A cluster of carboxylates is hard to bind, because each one gives up water only at a cost. This site on a hemerythrin-like domain-containing protein from Candidatus Campbellbacteria set such an acidic helix beside hydrophobic side chains and a loop with exposed backbone, so an antibody Fv had to match all of them at once. Every structure and outcome described here was predicted by a structural model, and none was verified by experiment.

Target sequence: MMLIKWKEEYSVNVKEIDEQHQHLISMINQLYKNISNVSLDEILLAQTLDELIEFAKNHFGTEEKYFDKFGYPEAEHHKSIHRLFTEKISLFKEGYKNKKVKISFDLIDFLEDWFLNHLASEDKKYTKFFNEHGLY

Starting Fv: VH: EVKLEESGGGLVQPGGSMKLSCVASGFTLKNYTMNWVRQSPEKGLEWVAEIARKPDDTGTHYAESVKGRFTISRDDSKSSVYLQMNNLRPEDTGIYYCTRGIIKILAYWGQGTLVTVSA VL: DIVLTQSPASLAVSLGQRATISCRASESLFDDDIIFLNWFQQKPGQPPKLLIYSGSRLASGVPARFSGSGSGTDFSLNIHPMEEDDIAMYFCQQNLKVPFTFGGGTKLEIK

The two are predicted to dock like this:
């Protein structure tokens, strides 16, 4: 079962970033599969979420590195979107560690909505700029 | 936070037409497959139609009982889903719910709008 | 189409006792280690509310007195202990194959 299917229209025409986007999609799909499994493995579920969060931070770092390297005009707006995501997921992670919240369908719903919006709109905005600076 | 609000129901004669609207908020409509589900005392809950989210682009699908008479559509810029119902029959009577599907789980439902098809 | 048969159609249970609602599917709802059977609660004048997904997983905010079990084609929803807030209609629903189908519903009341 696949929550998000990769499509070529999601491509930002930068190989490193497209590969990272595809990996993020696969991690969201795996998180959904783990929470839906007849034999719920809460340790595996939490590990998958932690790996997703760490990979997302690395991915944001990759984009922001190139924003800074090339002087992307909309860099601060885009970074603010990354910060808001990181803050929200950090609050959830603290709640989960303190056993005040559980990893749930609502989290996966949030991740799907956030990443599809991010891939399909915000990340598409830098395609031309990165390509003009020689990044493919 | 997710909110779905249906409207457009009412009384209509057999053979008549009616258009239902569903306004979505709290999420990005274009990312989600949307459905209409109806409920009547005699038939219970019955899936009616779906319209695929833009990323999937698999079009529209209908229950056999409404195929050819009902048309689901969406306007993502207005965060809205519609159900055009033509050639209505008494058995189409019921409460019509707009629902949001995520991998076919209908976790979010509107309050519903009543459609009554009666002479 | 996958047919879901709920039983009983109506059930009266004393406060504090166990309510059990059955759902039988016309074909297996198990695929790739996932059960594609969900349970909904519906109170008068309200839309259905998701209670249980994937056969046995509690939806967010649902009390632990609700539980789901079963596999293959035979599923049960259990409520123990029965409380006044649990008076409602209950529906099973399959999400394995389009068209998605619902059980006929079970009306749960206090005896």
């Amino acid at each position: 079962m696949m929550l998000i299917k990769w499509k070529e229209e999601y491509s930002v025409n930068v190989k490193e970033i497209d590969e990272q986007h595809q990996h993020l999609i696969s991690m969201i799909n795996q998180l959904y599969k783990n929470i839906s499994n007849v034999s719920l493995d809460e340790i595996l579920l939490a590990q998958t979420l932690d790996e997703l969060i760490e990979f997302a931070k690395n991915h944001f770092g990759t984009e922001e590195k190139y924003f800074d390297k090339f002087g992307y005009p909309e860099a601060e707006h885009h970074k603010s979107i990354h910060r808001l995501f990181t803050e929200k997921i950090s609050l959830f992670k603290e709640g989960y560690k303190n056993k005040k919240v559980k990893i749930s369908f609502d989290l996966i719903d949030f991740l799907e909505d956030w990443f599809l919006n991010h891939l399909a709109s915000e990340d598409k905005k830098y395609t031309k700029f990165f390509n003009e600076h020689g990044l493919y | 936070e997710v909110k779905l609000e249906e409207s457009g129901g009412g009384l209509v004669q057999p053979g008549g037409s009616m258009k239902l609207s569903c306004v979505a908020s709290g999420f990005t409509l274009k990312n989600y497959t949307m459905n209409w589900v109806r409920q009547s005392p005699e038939k219970g809950l019955e899936w009616v139609a779906e319209i695929a989210r833009k990323p999937d682009d698999t079009g529209t699908h209908y229950a056999e009982s409404v195929k050819g008479r009902f048309t689901i559509s969406r306007d993502d810029s207005k965060s809205s889903v519609y159900l055009q119902m033509n050639n209505l029959r008494p058995e189409d009577t019921g409460i019509y719910y707009c629902t949001r599907g995520i991998i076919k789980i209908l976790a979010y439902w509107g309050q519903g709008t009543l459609v009554t098809v009666s002479a | 189409d996958i047919v879901l048969t709920q039983s009983p159609a109506s059930l009266a249970v004393s406060l504090g006792q166990r309510a059990t609602i059955s759902c039988r599917a016309s074909e297996s709802l198990f695929d790739d280690d996932i059960i594609f059977l969900n349970w909904f609660q519906q109170k008068p004048g309200q839309p259905p509310k998701l209670l249980i997904y994937s056969g046995s997983r509690l939806a967010s905010g649902v009390p632990a007195r609700f539980s789901g079990s079963g596999s293959g084609t035979d599923f049960s929803l259990n409520i123990h202990p029965m409380e006044e807030d649990d008076i409602a209609m209950y529906f099973c629903q399959q999400n394995l194959k389009v068209p998605f189908t619902f059980g006929g519903g079970t009306k749960l009341e206090i005896k």

Residues are numbered sequentially along each chain, rather than by an antibody convention. At the outset, the heavy chain lay mainly along the target helix from Phe105 to Asn117, and the light chain covered target Lys33 to Leu40. Each variant was built on and compared with the best design so far, called the reference.

The first variant combined heavy R53I with light F36V. Heavy Arg53 had formed a salt bridge with target Glu112 and a hydrogen bond to the backbone of target Leu3, while light Phe36 rested on target Met1. The pair likely made the Fv a far looser binder than the reference. The model could not place it reliably. Isoleucine cannot supply arginine's polar bonds, though the smaller valine may also have contributed.

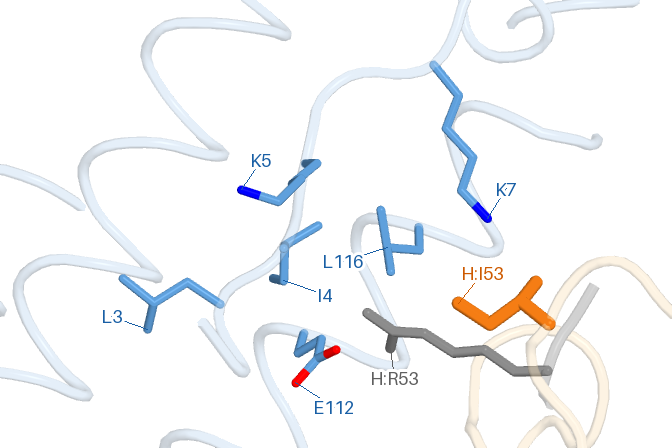
Heavy R53I is shown near target Leu3 and Glu112, with the old side chain gray, the new one orange and target residues blue. In every panel, a dashed line is a polar contact in that particular model; some don't hold up in repeat predictions, and the text doesn't count them.

Next came heavy D57E and Y108A. Heavy Asp57 had grazed target Lys7, and heavy Tyr108 had hydrogen-bonded to target Asp106. Against the reference, this variant likely lost heavily on binding. No trustworthy pose emerged, so although removing the ring was the larger chemical change, neither mutation could be singled out.

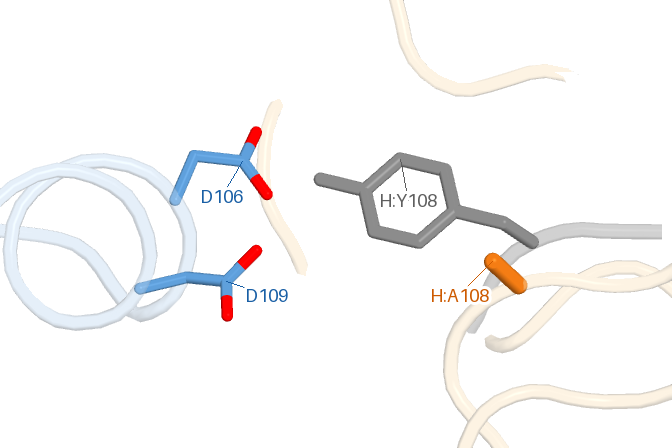
Heavy Y108A is shown with target Asp106 and Asp109.

Light Y53M and R57Y followed. Light Tyr53, a framework residue, had brushed target Ile35 and Phe105, while light Arg57 hydrogen-bonded to the backbone of target Asn37 and Val38 and leaned on Leu40. In the model, the mutations rendered the Fv much less sticky, and its placement was uncertain. Arginine can donate to several backbone carbonyls at once, a role that tyrosine probably could not fill.

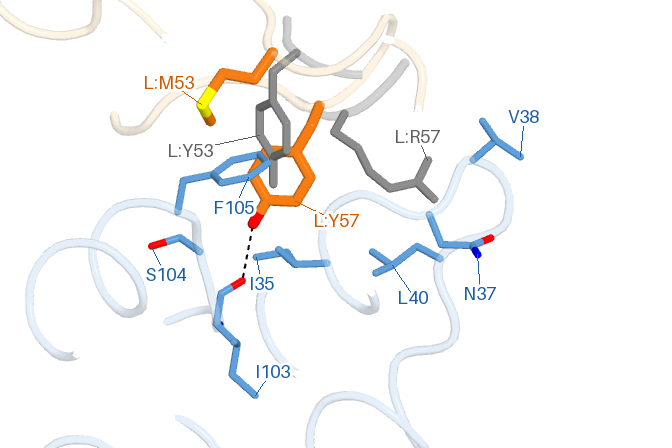
Light R57Y and Y53M appear with target Ile35, Asn37, Val38, Leu40 and Phe105.

Heavy R53G replaced the arginine that reached target Leu3 and Glu112, and heavy I105L changed a residue lying against target Phe105. One would expect this variant to bind more weakly than the reference. The leucine still met Phe105, but the glycine held no lasting contact, and backbone hydrogen bonds from heavy Thr28 and Pro55 disappeared. New packing elsewhere apparently could not offset these polar losses.

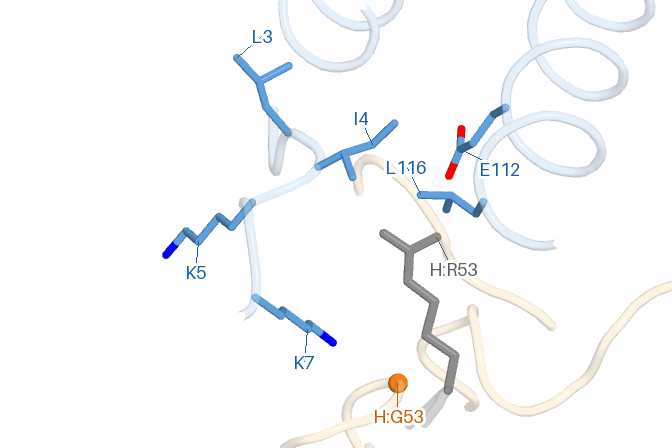
Heavy R53G is shown with target Leu3 and Glu112.

Heavy I103G was paired with light D33N. Heavy Ile103 had sat against target Met1 and Tyr32, and light Asp33 had shared a backbone hydrogen bond with target Val38. Together the mutations likely made a tighter binder, which became the reference. The asparagine kept that bond, the glycine only skimmed the target, and light Arg57 gained a bond to the backbone of target Ile35, although heavy Thr28, Asn31 and Tyr32 lost hydrogen bonds. Less bulk or less negative charge may have let the Fv settle differently.

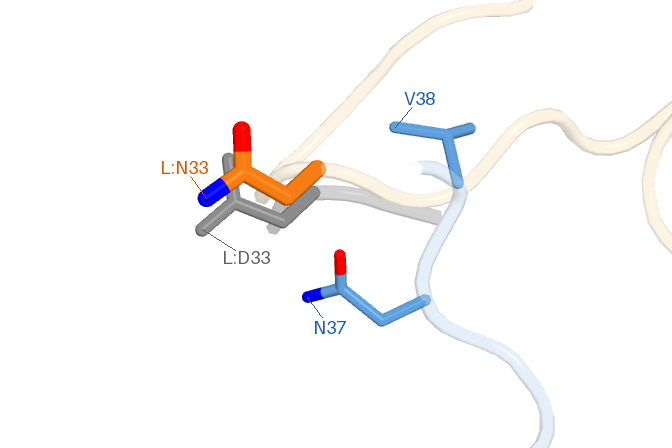
Light D33N appears beside target Asn37 and Val38.

Heavy Y108A was then tried alone. By now the tyrosine made only glancing contact with target Asp106 and Asp109. Against the new reference, the mutation likely lost on binding. Alanine did not reach the target, suggesting that even this light contact mattered, or that the ring supported its own loop.

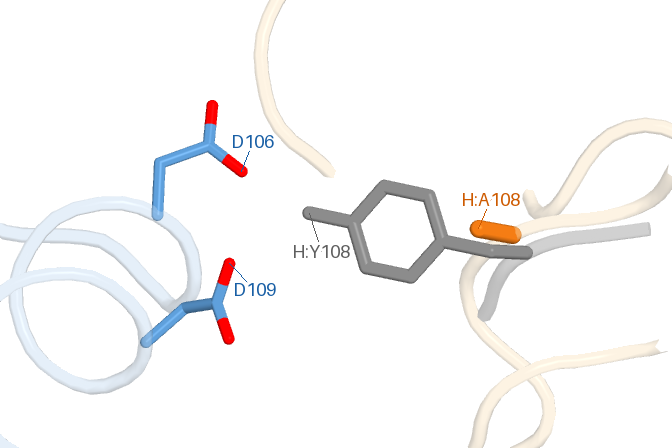
Heavy Y108A appears near target Asp106 and Asp109.

Heavy Y108I changed the same tyrosine, while light D32W replaced an aspartate at the fringe of target Met1 and Lys33. The modelled Fv became far less sticky. Tryptophan settled on Met1 and light Asn33 engaged target Asn37, but the isoleucine made no stable contact. The added contacts evidently did not make up for losing the tyrosine, the aspartate or both.

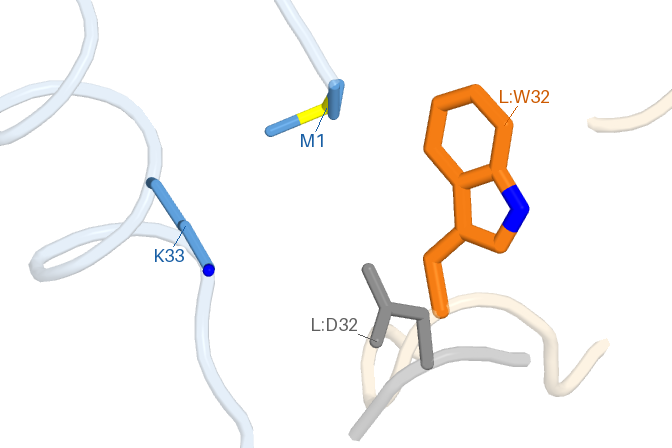
Light D32W is shown with target Met1 and Lys33.

Heavy T28D came with light I35R. Heavy Thr28 had hydrogen-bonded to target Asn117 and, through its backbone, to Asp113, while light Ile35 lay against target Val38. One would expect the variant to bind about as tightly as the reference, which was retained. The aspartate made only faint contact, and the arginine still covered Val38, presumably with its aliphatic stem. Either both positions were tolerant or opposing effects cancelled.

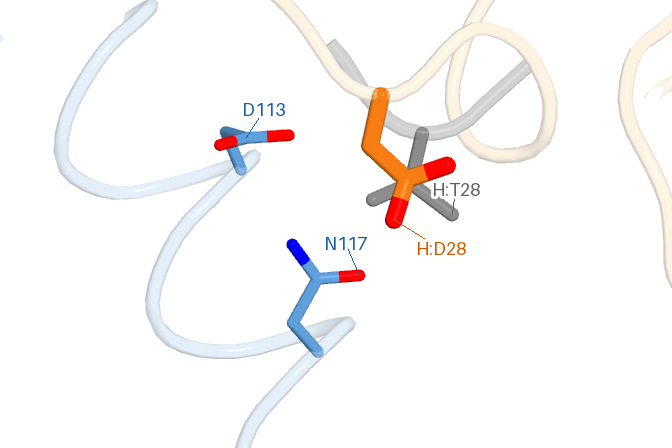
Heavy T28D appears with target Asp113 and Asn117.

Another variant carried heavy D57G and I102L. Heavy Asp57 had no persistent partner, whereas heavy Ile102 pressed against target Phe105 and Asp109. The pair likely made a looser binder. Leucine kept those neighbours and also reached target Leu3, Tyr32 and Ile108, so the contacts did not explain the decline. A more flexible loop or the loss of isoleucine's branching near the backbone might have been responsible.

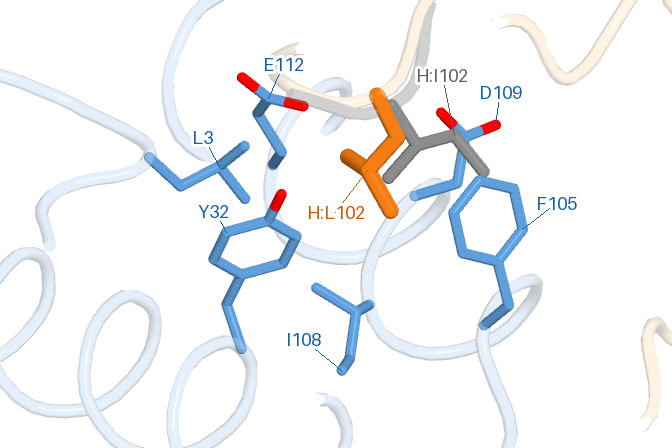
Heavy I102L is shown among target Leu3, Tyr32, Phe105, Ile108 and Asp109.

Heavy Y108N and light Y53L replaced two tyrosines, the first skirting target Asp106 and Asp109 and the second now resting on target Phe105. Against the reference, they likely lost on binding. Leucine stayed on Phe105, but the asparagine found no steady partner and heavy Ile102 slipped off Phe105. Despite gains at heavy Asn31 and Tyr32, the packing around that ring may have suffered.

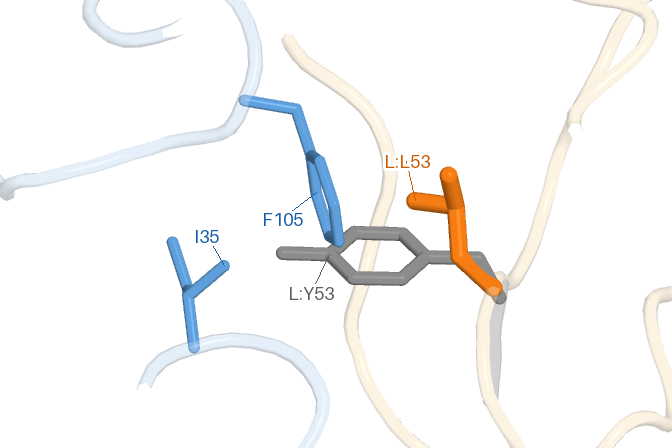
Light Y53L appears with target Ile35 and Phe105.

Light Y53H revisited the tyrosine on target Phe105, together with light A59Q at a position with no regular contact. In the model, these rendered the Fv stickier, and both were carried forward. Histidine remained against Phe105, and glutamine just reached target Phe105 and Asp106. A smaller, polar ring may have suited this border between hydrophobic and acidic surface, though the glutamine could equally have helped.

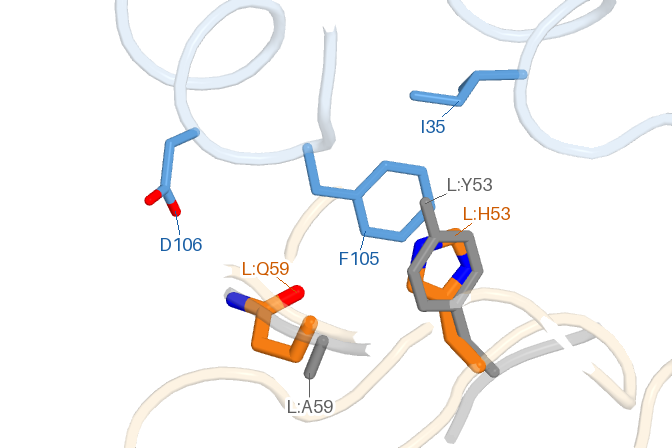
Light Y53H and A59Q are shown with target Ile35, Phe105 and Asp106.

Heavy T28H and K54R altered the threonine bonded to target Asp113 and Asn117 and a lysine that grazed target Glu9. One would expect this variant to bind about as tightly as the reference, and it was not kept. Histidine added a hydrogen bond to Asp113, and arginine formed a salt bridge with Glu9. Such peripheral bonds may only have repaid the cost of displacing water.

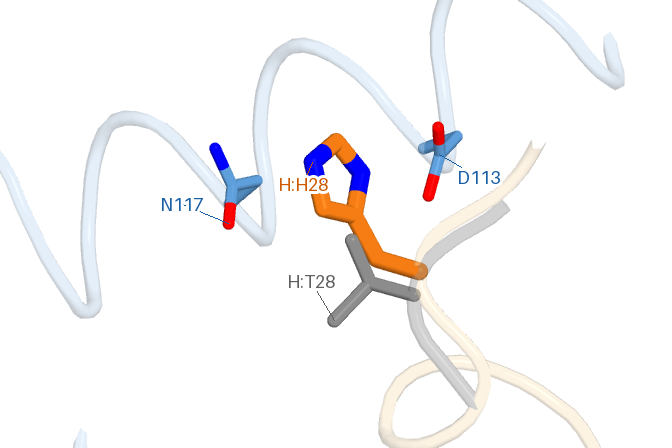
Heavy T28H is shown beside target Asp113 and Asn117.

Heavy P55D was combined with light N33M. The proline had touched target Tyr10 and bonded through its backbone to target Lys7, while the asparagine paired backbones with target Val38. The mutations likely made the binder neither tighter nor looser, so the reference stood. Aspartate retained only a slight touch on Lys7. Methionine preserved the Val38 bond, as might be expected of a main-chain interaction.

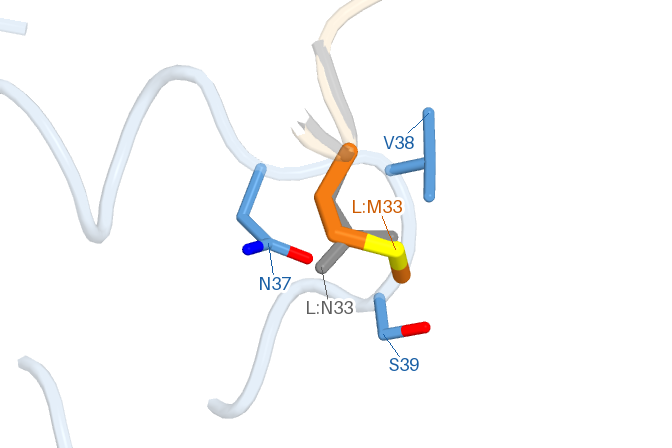
Light N33M appears along target Asn37, Val38 and Ser39.

Heavy Y32R, tested alone, replaced a tyrosine lying against target Asp113. Against the reference, it likely won on binding, and it was adopted. The arginine formed salt bridges with target Asp109, Glu112 and Asp113 and hydrogen-bonded to the backbone of Asp109. Here the gain belonged to a single mutation, probably because it placed a positive charge within the acidic cluster.

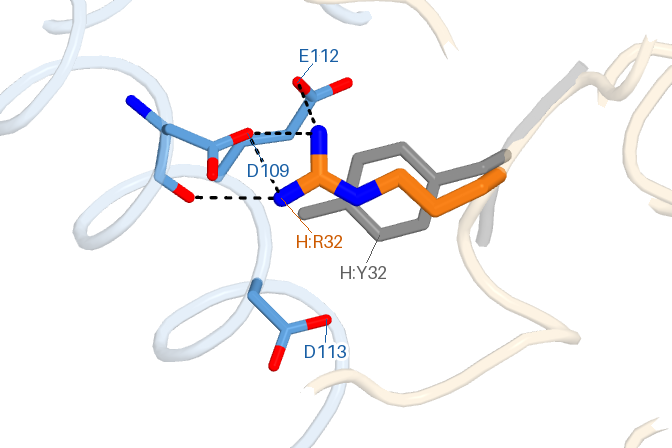
Heavy Y32R is shown with target Asp109, Glu112 and Asp113.

Heavy I105T was joined by light S56A. The isoleucine had leaned on target Phe105, and the serine had no consistent contact. The modelled Fv became stickier and took over as the reference. Threonine still met Phe105, alanine stayed clear of the target, and heavy Arg32 lost its bridge to target Asp113. These contacts offered no clear reason for the gain.

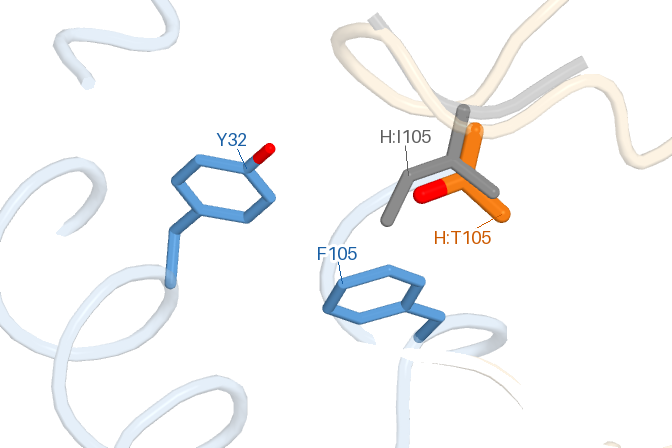
Heavy I105T appears near target Tyr32 and Phe105.

Heavy T28S removed a methyl group from the threonine that bonded to target Asp113 and Asn117 and nestled against the latter. One would expect the variant to bind about as tightly as the reference, which stayed in place. Serine kept the hydrogen bonds without the packing, and heavy Lys30 gained a bond to target Ser121. The methyl group seemed to contribute little.

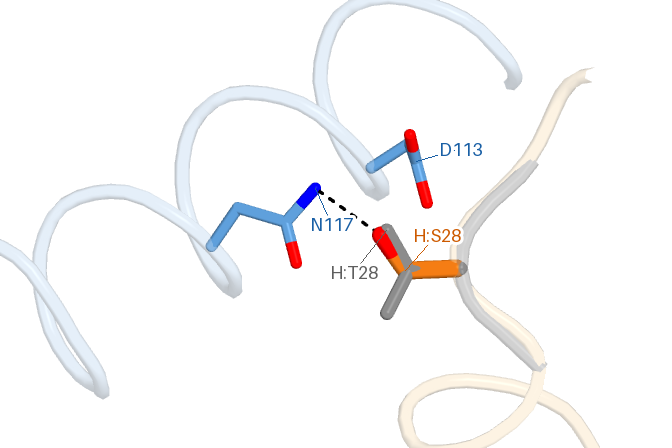
Heavy T28S is shown with target Asp113 and Asn117.

Heavy N31P was tried with heavy I102L. The asparagine had hydrogen-bonded to target Asp113 and Asn117 and touched Leu116, while the isoleucine sat on target Phe105 and Asp109. The pair likely made a far looser binder. Leucine kept both partners and heavy Arg32 regained target Asp113, but proline retained only Leu116. Its inability to donate hydrogen bonds was a plausible cause, though the leucine may have shared the blame.

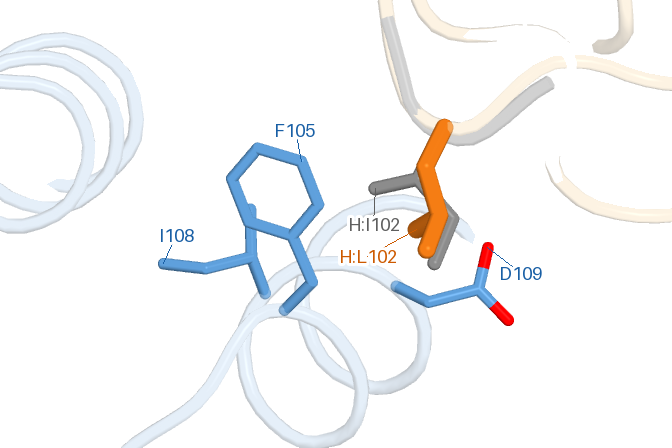
Heavy I102L appears with target Phe105, Ile108 and Asp109.

The best design overall carried heavy Y32R, I103G and I105T with light D33N, Y53H, S56A and A59Q. It was predicted to bind far better than the starting Fv, through a confidently modelled interface.

Final Fv: VH: EVKLEESGGGLVQPGGSMKLSCVASGFTLKNRTMNWVRQSPEKGLEWVAEIARKPDDTGTHYAESVKGRFTISRDDSKSSVYLQMNNLRPEDTGIYYCTRGIGKTLAYWGQGTLVTVSA VL: DIVLTQSPASLAVSLGQRATISCRASESLFDDNIIFLNWFQQKPGQPPKLLIHSGARLQSGVPARFSGSGSGTDFSLNIHPMEEDDIAMYFCQQNLKVPFTFGGGTKLEIK

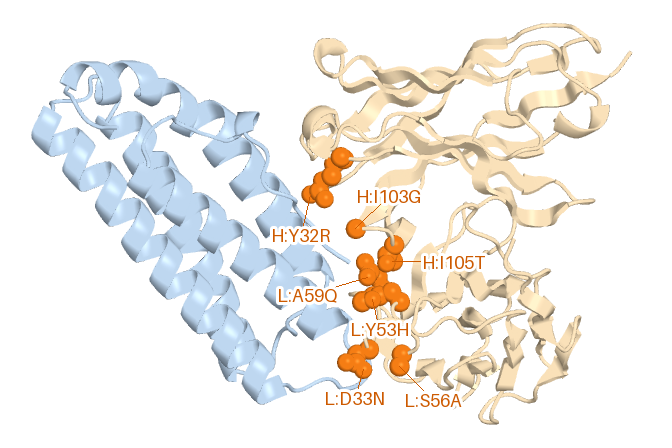
The final complex is shown with the target pale blue, the Fv pale orange and the side chains that differ from the start as orange spheres.

Against this target, the predictions favored positive charge aimed at the acidic helix, with heavy Arg32, Arg53 and Arg100 pairing with target Asp109 and Glu112. Beside them, they favored side chains able to hydrogen-bond, namely heavy Asn31 for target Asp113 and Asn117 and heavy Tyr108 for Asp109. Target Phe105 was best surrounded by branched heavy Ile102 and Thr105 and the ring of light His53, with glycine accepted at heavy 103. The target loop was held by light Arg57 bonding to its backbone, by the main chain of light Asn33, and by hydrophobic light Phe30 and Ile35 on target Val38.

Heavy 28 and light 33 appeared to accept varied side chains. The predictions disfavored every variant that replaced heavy Arg53, heavy Tyr108 or light Arg57, or that put proline at heavy 31 or leucine at heavy 102, although only the loss of Tyr108 was tested alone. Extra contacts by themselves were a poor guide to predicted binding, and the clearest gain came from matching the charge of the acidic cluster.